# Mutating a helical minibinder against an archaeal arrestin-like domain

The surface this binder covered on its target, an archaeal arrestin-like N-terminal domain-containing protein, combined strands bearing aromatic and aliphatic side chains with loops carrying prolines and charged residues.

Target sequence: MTVDIKAPEKIKRGMVLEGTVIIALEKDVNFSDVIISFDNTITYPNPCTKNFSGWNLVSASQQNLDKGAKLRNAMIPFKFSIPEEAPPSYKGENIESIWQVNVKIDIPWAFDIHAEKYVEVER

Starting binder, 93 residues: GEVARRRRERRKRFLRAVFETQYGSARASASPEGLPLLRRAKRLFEEVMAAGELDPERIRELFRTLFRGIPGVPEEEAARFIDALVEFALGDD

Predicted starting complex, target first:
Amino acid sequence: MTVDIKAPEKIKRGMVLEGTVIIALEKDVNFSDVIISFDNTITYPNPCTKNFSGWNLVSASQQNLDKGAKLRNAMIPFKFSIPEEAPPSYKGENIESIWQVNVKIDIPWAFDIHAEKYVEVER
Amino acid sequence: GEVARRRRERRKRFLRAVFETQYGSARASASPEGLPLLRRAKRLFEEVMAAGELDPERIRELFRTLFRGIPGVPEEEAARFIDALVEFALGDD
């Protein structure tokens, strides 16, 4: 059983991120939802608590609902427009900005399936 | 232009999130000596949010004031975070 995400490793702000989620299961399963999203998470320290805090900016999501259908082998295309104002990817000593494509497959009576792929959003 | 305006608004939203996280924690544990500094930091924050442009020196002053109001924050640690914050929030394009 595999969930693979084909997407560019890098993209510029203002462009369209195009890719494909490839699902290969050993047998047909019923599913309630396939959610594909492109998410930004910015983390920074909180000196008061000595912990890290986070700030999320979800850029876009695509929901593929086909209730009652069976899922075994699928190729699900996705397109996400990257806003011009989006924060770029950034890896600093104290602050980190990470973008990733996330996939969640809800399966009744079973644990959900998750996959992710990092994408660099350029300055 | 429009892109510049949207980027400025996004930067303000991020700075607000950071300020509110730090200020909320600081307020919960404030000492009597720290309270005036926290009030000043809140005023500086409101001035920064109301300004048409983001001034890196005003942002530094804001967060230096905030961290002085918090007991037990080493000055060097605060300075490094403030430098990173300004670099990330304003360093762009």
């Amino acid at each position: 059983m595999t969930v693979d995400i084909k997407a560019p490793e890098k993209i510029k702000r203002g462009m369209v991120l195009e890719g494909t989620v490839i699902i290969a299961l050993e047998k047909d399963v019923n599913f309630s939802d396939v959610i594909i999203s492109f998410d930004n998470t910015i983390t920074y320290p909180n000196p008061c608590t000595k912990n890290f805090s986070g700030w999320n900016l979800v850029s876009a999501s695509q929901q593929n609902l086909d209730k009652g259908a069976k899922l075994r082998n699928a190729m699900i295309p996705f397109k996400f427009s990257i806003p011009e104002e989006a924060p770029p990817s950034y890896k600093g000593e104290n602050i980190e900005s990470i973008w990733q494509v996330n996939v969640k497959i809800d399966i009744p009576w079973a644990f959900d399936i998750h996959a992710e792929k990092y994408v660099e959003v350029e300055r | 232009g429009e892109v510049a305006r949207r980027r400025r608004e996004r930067r303000k939203r991020f700075l607000r999130a950071v300020f509110e996280t730090q200020y909320g924690s600081a307020r919960a544990s404030a000492s009597p000596e720290g309270l005036p500094l926290l009030r000043r930091a809140k005023r500086l924050f409101e001035e920064v949010m109301a300004a048409g442009e983001l001034d890196p020196e005003r942002i530094r002053e804001l967060f230096r004031t905030l961290f002085r109001g918090i007991p037990g924050v080493p000055e060097e640690e605060a300075a490094r975070f403030i430098d990173a914050l300004v670099e990330f929030a304003l360093g762009d394009d």

All structures and binding effects here were computed, not measured. Each design was compared with the template, meaning the best design up to that point. Mutated positions always belong to the binder.

## R to Y at position 10, F to Y at position 14

In the first helix, R10 hydrogen-bonded to the target's E85 backbone, while F14 lay against target I42, Y44 and W55. These mutations were predicted to weaken binding greatly. Y10 rested on target V58, E85 and P87 without the hydrogen bond, and Y14 kept I42 but traded both aromatic partners for L57. The added hydroxyl may have suited that hydrophobic patch poorly.

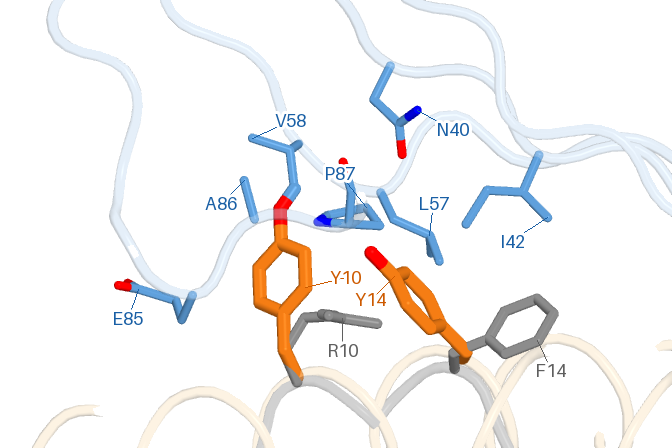
R to Y at position 10 and F to Y at position 14 near target I42, L57, E85 and P87, with old side chains gray, new ones orange and target residues blue. Each close-up shows one of several predicted models, with close polar atoms joined by dashes; the text follows the consensus of the predictions, so the two can differ.

## Q to R at position 22, F to I at position 81

Q22 hydrogen-bonded to the target's P45 backbone, and F81, in the fourth helix, covered target Y44, P45 and I95. Relative to the template, predicted binding was far worse. No reliable bound arrangement emerged, so a lost hydrogen bond or reduced hydrophobic coverage could only be suspected.

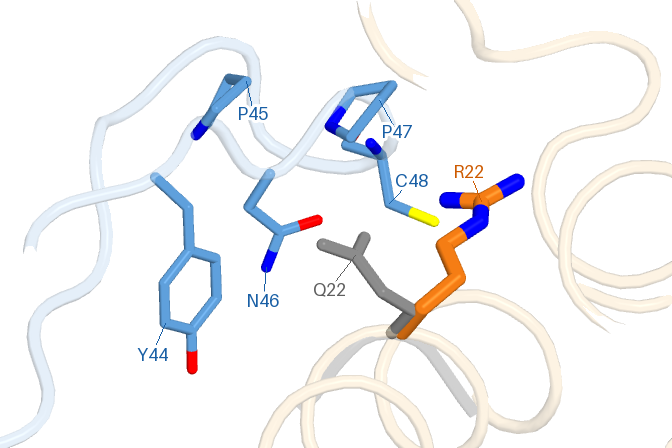
Q to R at position 22, overlaid on the template's pose, near target P45 and N46.

## R to Y at position 7, G to E at position 91

R7 formed a salt bridge with target E84, and the backbone of G91, in the binder's tail, hydrogen-bonded to target R123. With both mutations, expected affinity fell sharply. The binder could not be placed with confidence. Tyrosine cannot supply the salt bridge, and glutamate may have restricted the tail.

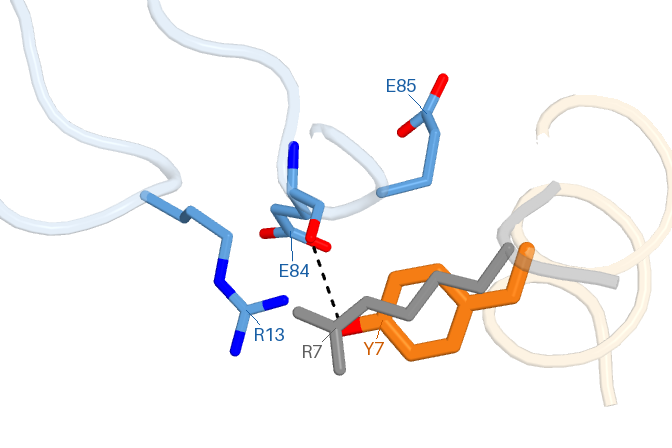
R to Y at position 7 beside target R13, E84 and E85.

## R to E at position 6, T to S at position 21

R6 paired with target E85, and T21 hydrogen-bonded to target Y44. Here was the deal with this variant: it was predicted to bind worse. E6 put a negative charge beside E85, a plausible source of repulsion, while S21 only grazed target Y44 and N46.

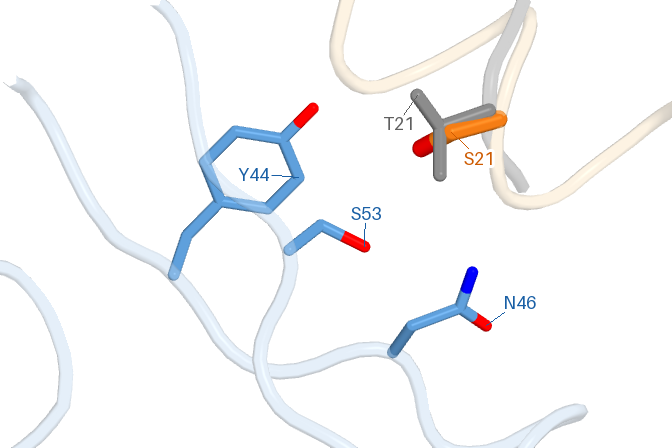
T to S at position 21 near target Y44, N46 and S53.

## R to D at position 7, L to V at position 85

R7 bonded to both the side chain and backbone of target E84, while L85 leaned on target I95. The pair weakened modelled binding severely. The binder's placement was uncertain, but aspartate would plausibly repel the acidic loop, and valine might fall short of I95.

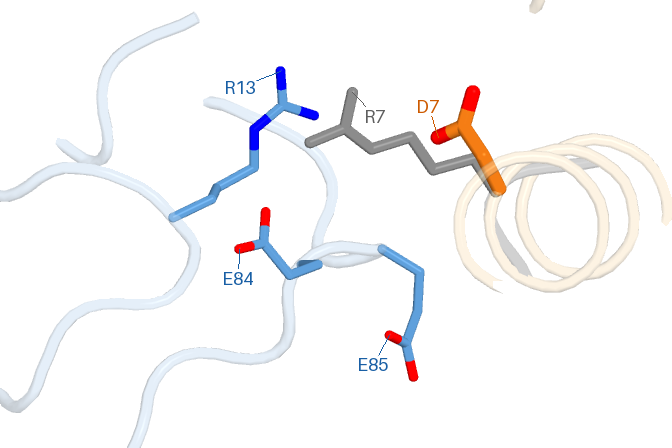
R to D at position 7, overlaid on the template's pose, near target R13, E84 and E85.

## T to L at position 21, S to M at position 25

T21 and S25 hydrogen-bonded to target Y44 and N46, respectively. Against the template, this design was predicted to bind much worse. L21 scarcely reached Y44, M25 moved to target T49, and the binder's Q22 lost its backbone hydrogen bond. Larger nonpolar groups apparently fitted poorly where small hydroxyls had been.

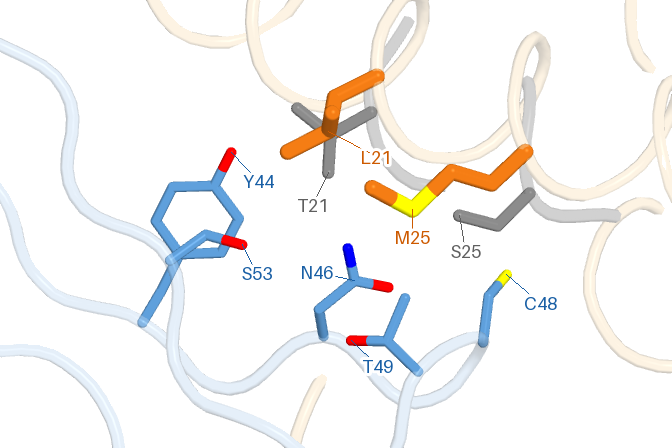
T to L at position 21 and S to M at position 25 near target Y44, N46 and T49.

## R to A at position 10, T to S at position 21

R10 touched target E85 and P87 but sat near the like-charged target R13, and T21 bonded to target Y44. With these mutations, computed affinity held about steady. A10 still touched E85, and this time S21 kept the Y44 hydrogen bond. Relief from repulsion may have offset arginine's lost contacts. Serine's tolerance here also cast suspicion on E6 in the earlier pairing.

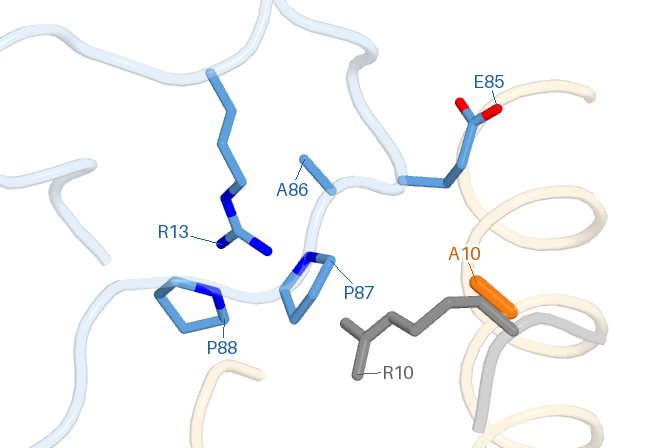
R to A at position 10 near target R13, E85 and P87.

## R to Y at position 6, E to F at position 87

R6 made its salt bridge to target E85, while the binder's E87 just brushed target Y90. The story for this variant was far weaker predicted binding. With no trustworthy model of the complex, the missing salt bridge was only a possible cause.

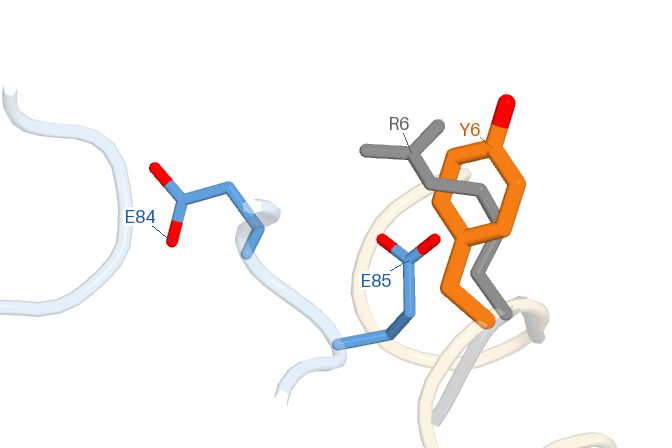
R to Y at position 6, overlaid on the template's pose, beside target E84 and E85.

## F to M at position 14, F to H at position 88

Both phenylalanines touched target I42, with F14 also meeting Y44 and W55, and F88 meeting Y90, I95 and S97. Replacing them was predicted to weaken binding drastically. No dependable pose was found. Flexible methionine and polar histidine were presumably poor substitutes for broad nonpolar rings.

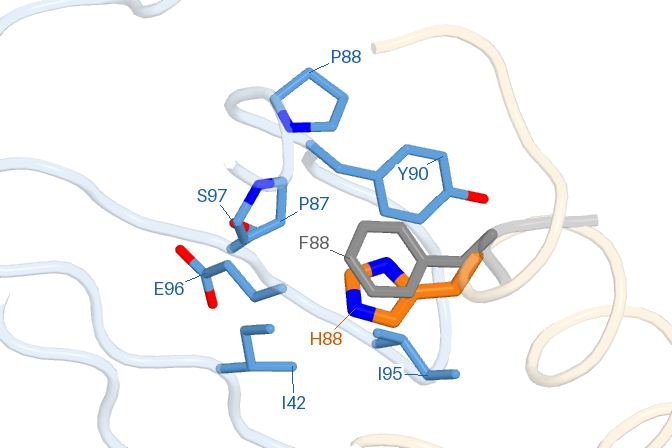
F to H at position 88, overlaid on the template's pose, near target I42, Y90, I95 and S97.

## V to R at position 3, R to F at position 10

V3 rested against target E84, and R10 bonded to the target's E85 backbone. Relative to the template, modelled binding was worse. R3 gained a salt bridge to E84, and F10 touched target W55, E85 and P87 without the hydrogen bond. Since alanine had been tolerated at position 10, ring bulk was one possible problem.

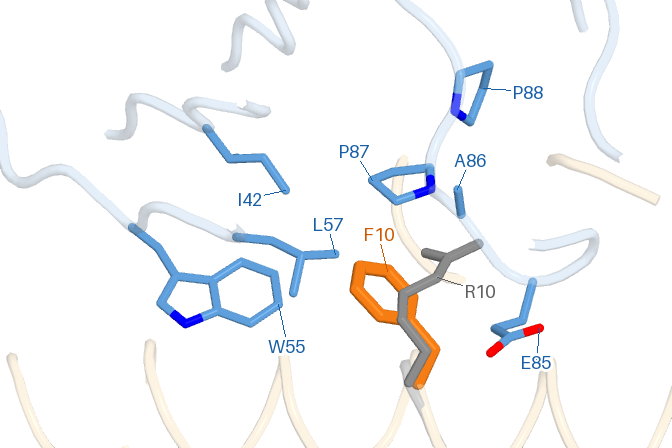
R to F at position 10 near target W55, E85 and P87.

## R to E at position 6, Q to F at position 22

R6 paired with target E85, while Q22 bonded to the target's P45 backbone. With both changed, expected affinity dropped steeply. E6 again faced a like charge. F22 spread over target Y44 through P47, but its bond and that of binder S25 to target N46 were gone. Extra packing apparently could not replace the polar pairings.

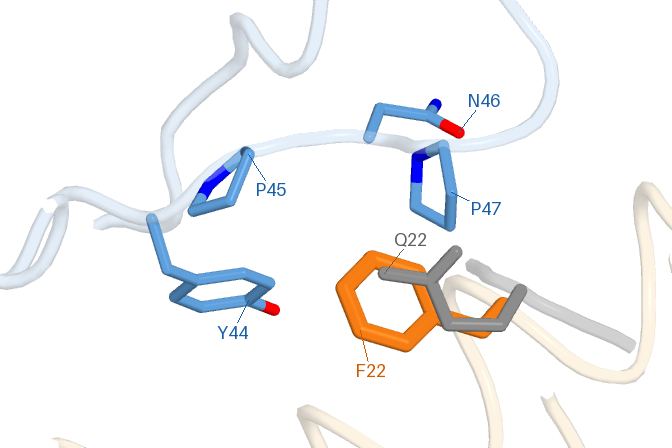
Q to F at position 22 near target Y44, P45, N46 and P47.

## V to A at position 3, R to K at position 80

V3 touched target E84, and R80 skimmed target E93 and N94. This variant came out weaker in predicted binding. K80 remained marginal, A3 lost steady contact, and the binder's R7 lost its bond to the E84 backbone. Valine may have helped seat that end of the helix.

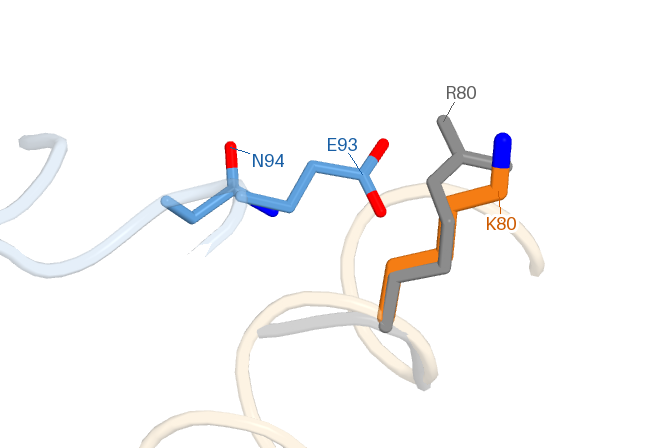
R to K at position 80 near target E93 and N94.

## V to Y at position 18, T to E at position 21

Both original residues lay against target Y44. The mutations weakened computed binding. Both replacements still touched Y44, and E21 hydrogen-bonded to it and to target S53. However, binder F81 left Y44 and binder Q22 lost its backbone bond, suggesting that the larger side chains displaced their neighbors.

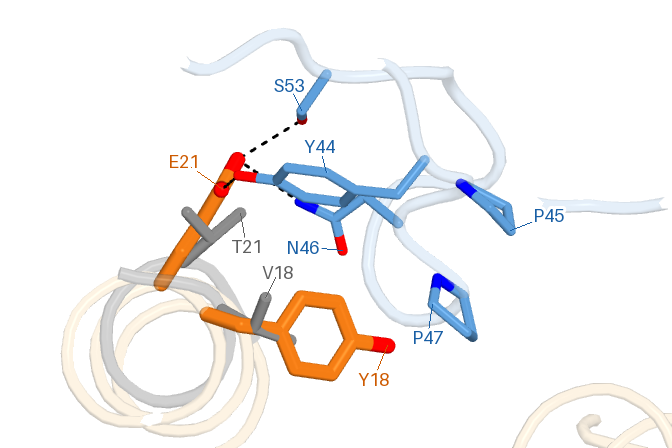
V to Y at position 18 and T to E at position 21 around target Y44 and S53.

## R to E at position 40, A to D at position 84

R40, in the second helix, had no lasting target contact, while A84 touched target I95. Relative to the template, this design was predicted to bind better. D84 hydrogen-bonded to target Y90 and the backbone of E93, N94 and I95. A short carboxylate suits a loop's backbone NH groups, making it the likelier contributor, though E40, still off the interface, was not tested separately. Both mutations entered the template.

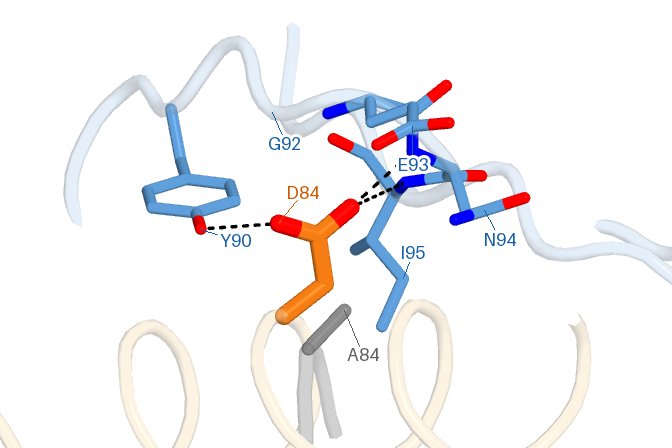
A to D at position 84 beside target Y90 and G92 through I95.

## A to Y at position 26, F to I at position 67

A26 grazed target C48, and F67, in the third helix, touched target P47. With these mutations, expected affinity stayed about level. Y26 remained peripheral and I67 lost the proline, suggesting that this contact was dispensable. The template was unchanged.

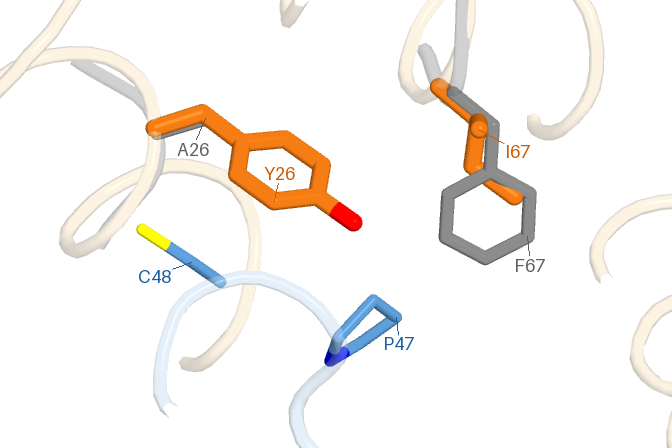
A to Y at position 26 and F to I at position 67 near target P47 and C48.

## R to H at position 6, F to V at position 88

R6 paired with target E85, while F88 touched target I42, P87, Y90, I95 and S97. The upshot was much worse predicted binding. H6 made no salt bridge, V88 no longer reached P87 or S97, and binder R7 lost its bridge to target E84. Reduced charge pairing and coverage could both have contributed.

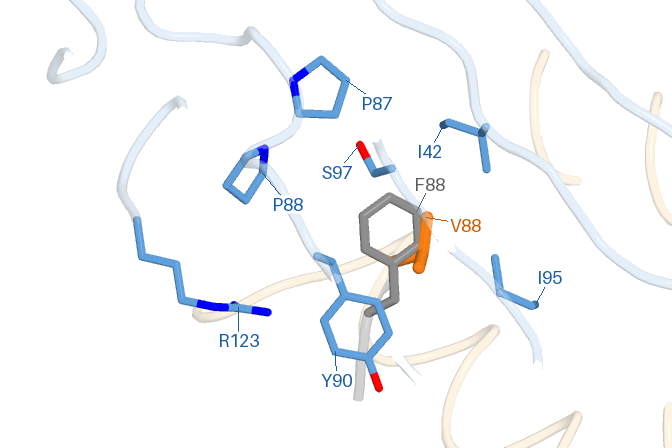
F to V at position 88 near target I42, P87, Y90, I95 and S97.

## T to L at position 21, A to H at position 26

T21 hydrogen-bonded to target Y44, and A26 lay at the edge of target C48. The mutations were predicted to weaken binding. L21 touched target Y44, N46 and P47 without hydrogen bonding, H26 hardly engaged, and binder S25 lost its bond to N46. Leucine again seemed to disturb this polar stretch.

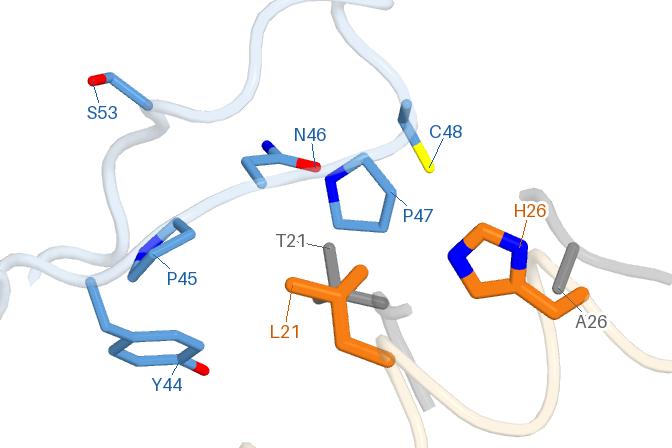
T to L at position 21 and A to H at position 26 near target Y44, N46 and P47.

## F to W at position 63, F to S at position 67

F63 made no persistent target contact, and F67 touched target P47. Compared with the template, modelled binding was better. Neither new residue steadily touched the target, although binder R7 gained packing against target E84. The contacts did not really explain the result. Both mutations were carried forward.

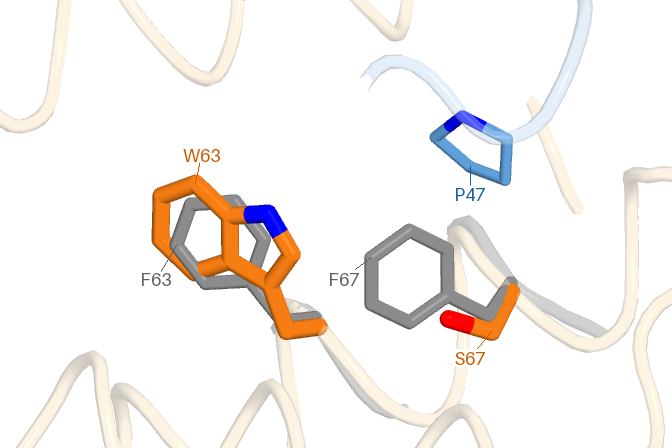
F to W at position 63 and F to S at position 67 with target P47.

## R to E at position 16, L to V at position 62

Neither R16, in the first helix, nor L62, in the third, held a target contact. With both mutated, predicted affinity was about the same. The replacements also stayed off the interface, which probably limited their effect, though binder E87 lost a salt bridge to target R123. The template was kept.

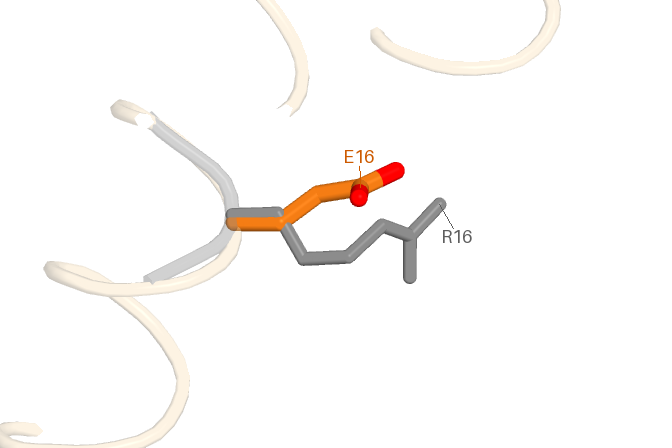
R to E at position 16, with no target residue close enough to draw.

## The best design and what the target favored

The best design carried R to E at position 40, F to W at position 63, F to S at position 67 and A to D at position 84. It was predicted to bind better than the starting binder, with a confidently modelled interface.

Final sequence: GEVARRRRERRKRFLRAVFETQYGSARASASPEGLPLLREAKRLFEEVMAAGELDPERIRELWRTLSRGIPGVPEEEAARFIDDLVEFALGDD

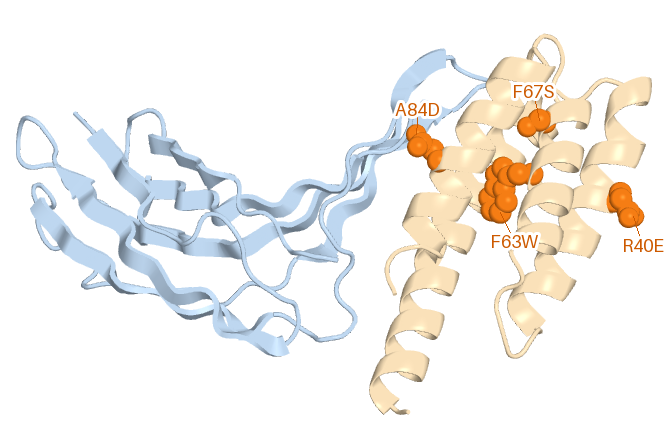
The final complex, with the target pale blue, the binder pale orange and side chains that differ from the start as orange spheres.

Because mutations came in pairs, preferences at individual positions remained inferences. The predictions favored phenylalanines at binder positions 14, 81 and 88, with V18 and L85 alongside, covering the target's hydrophobic surface around I42, Y44, W55 and I95. They favored arginines at binder positions 6 and 7 facing target E85 and E84, and aspartate at 84 to engage target Y90 and the E93 to I95 backbone. Along target Y44 to N46, they favored hydrogen bonders: threonine or serine at binder position 21, glutamine at 22 and serine at 25.

The changes to avoid, by these predictions, were removing or reversing the charge at binder positions 6 and 7, replacing the interface phenylalanines at 14, 81 and 88, and putting bulky hydrophobic groups at 10, 21, 22 or 25.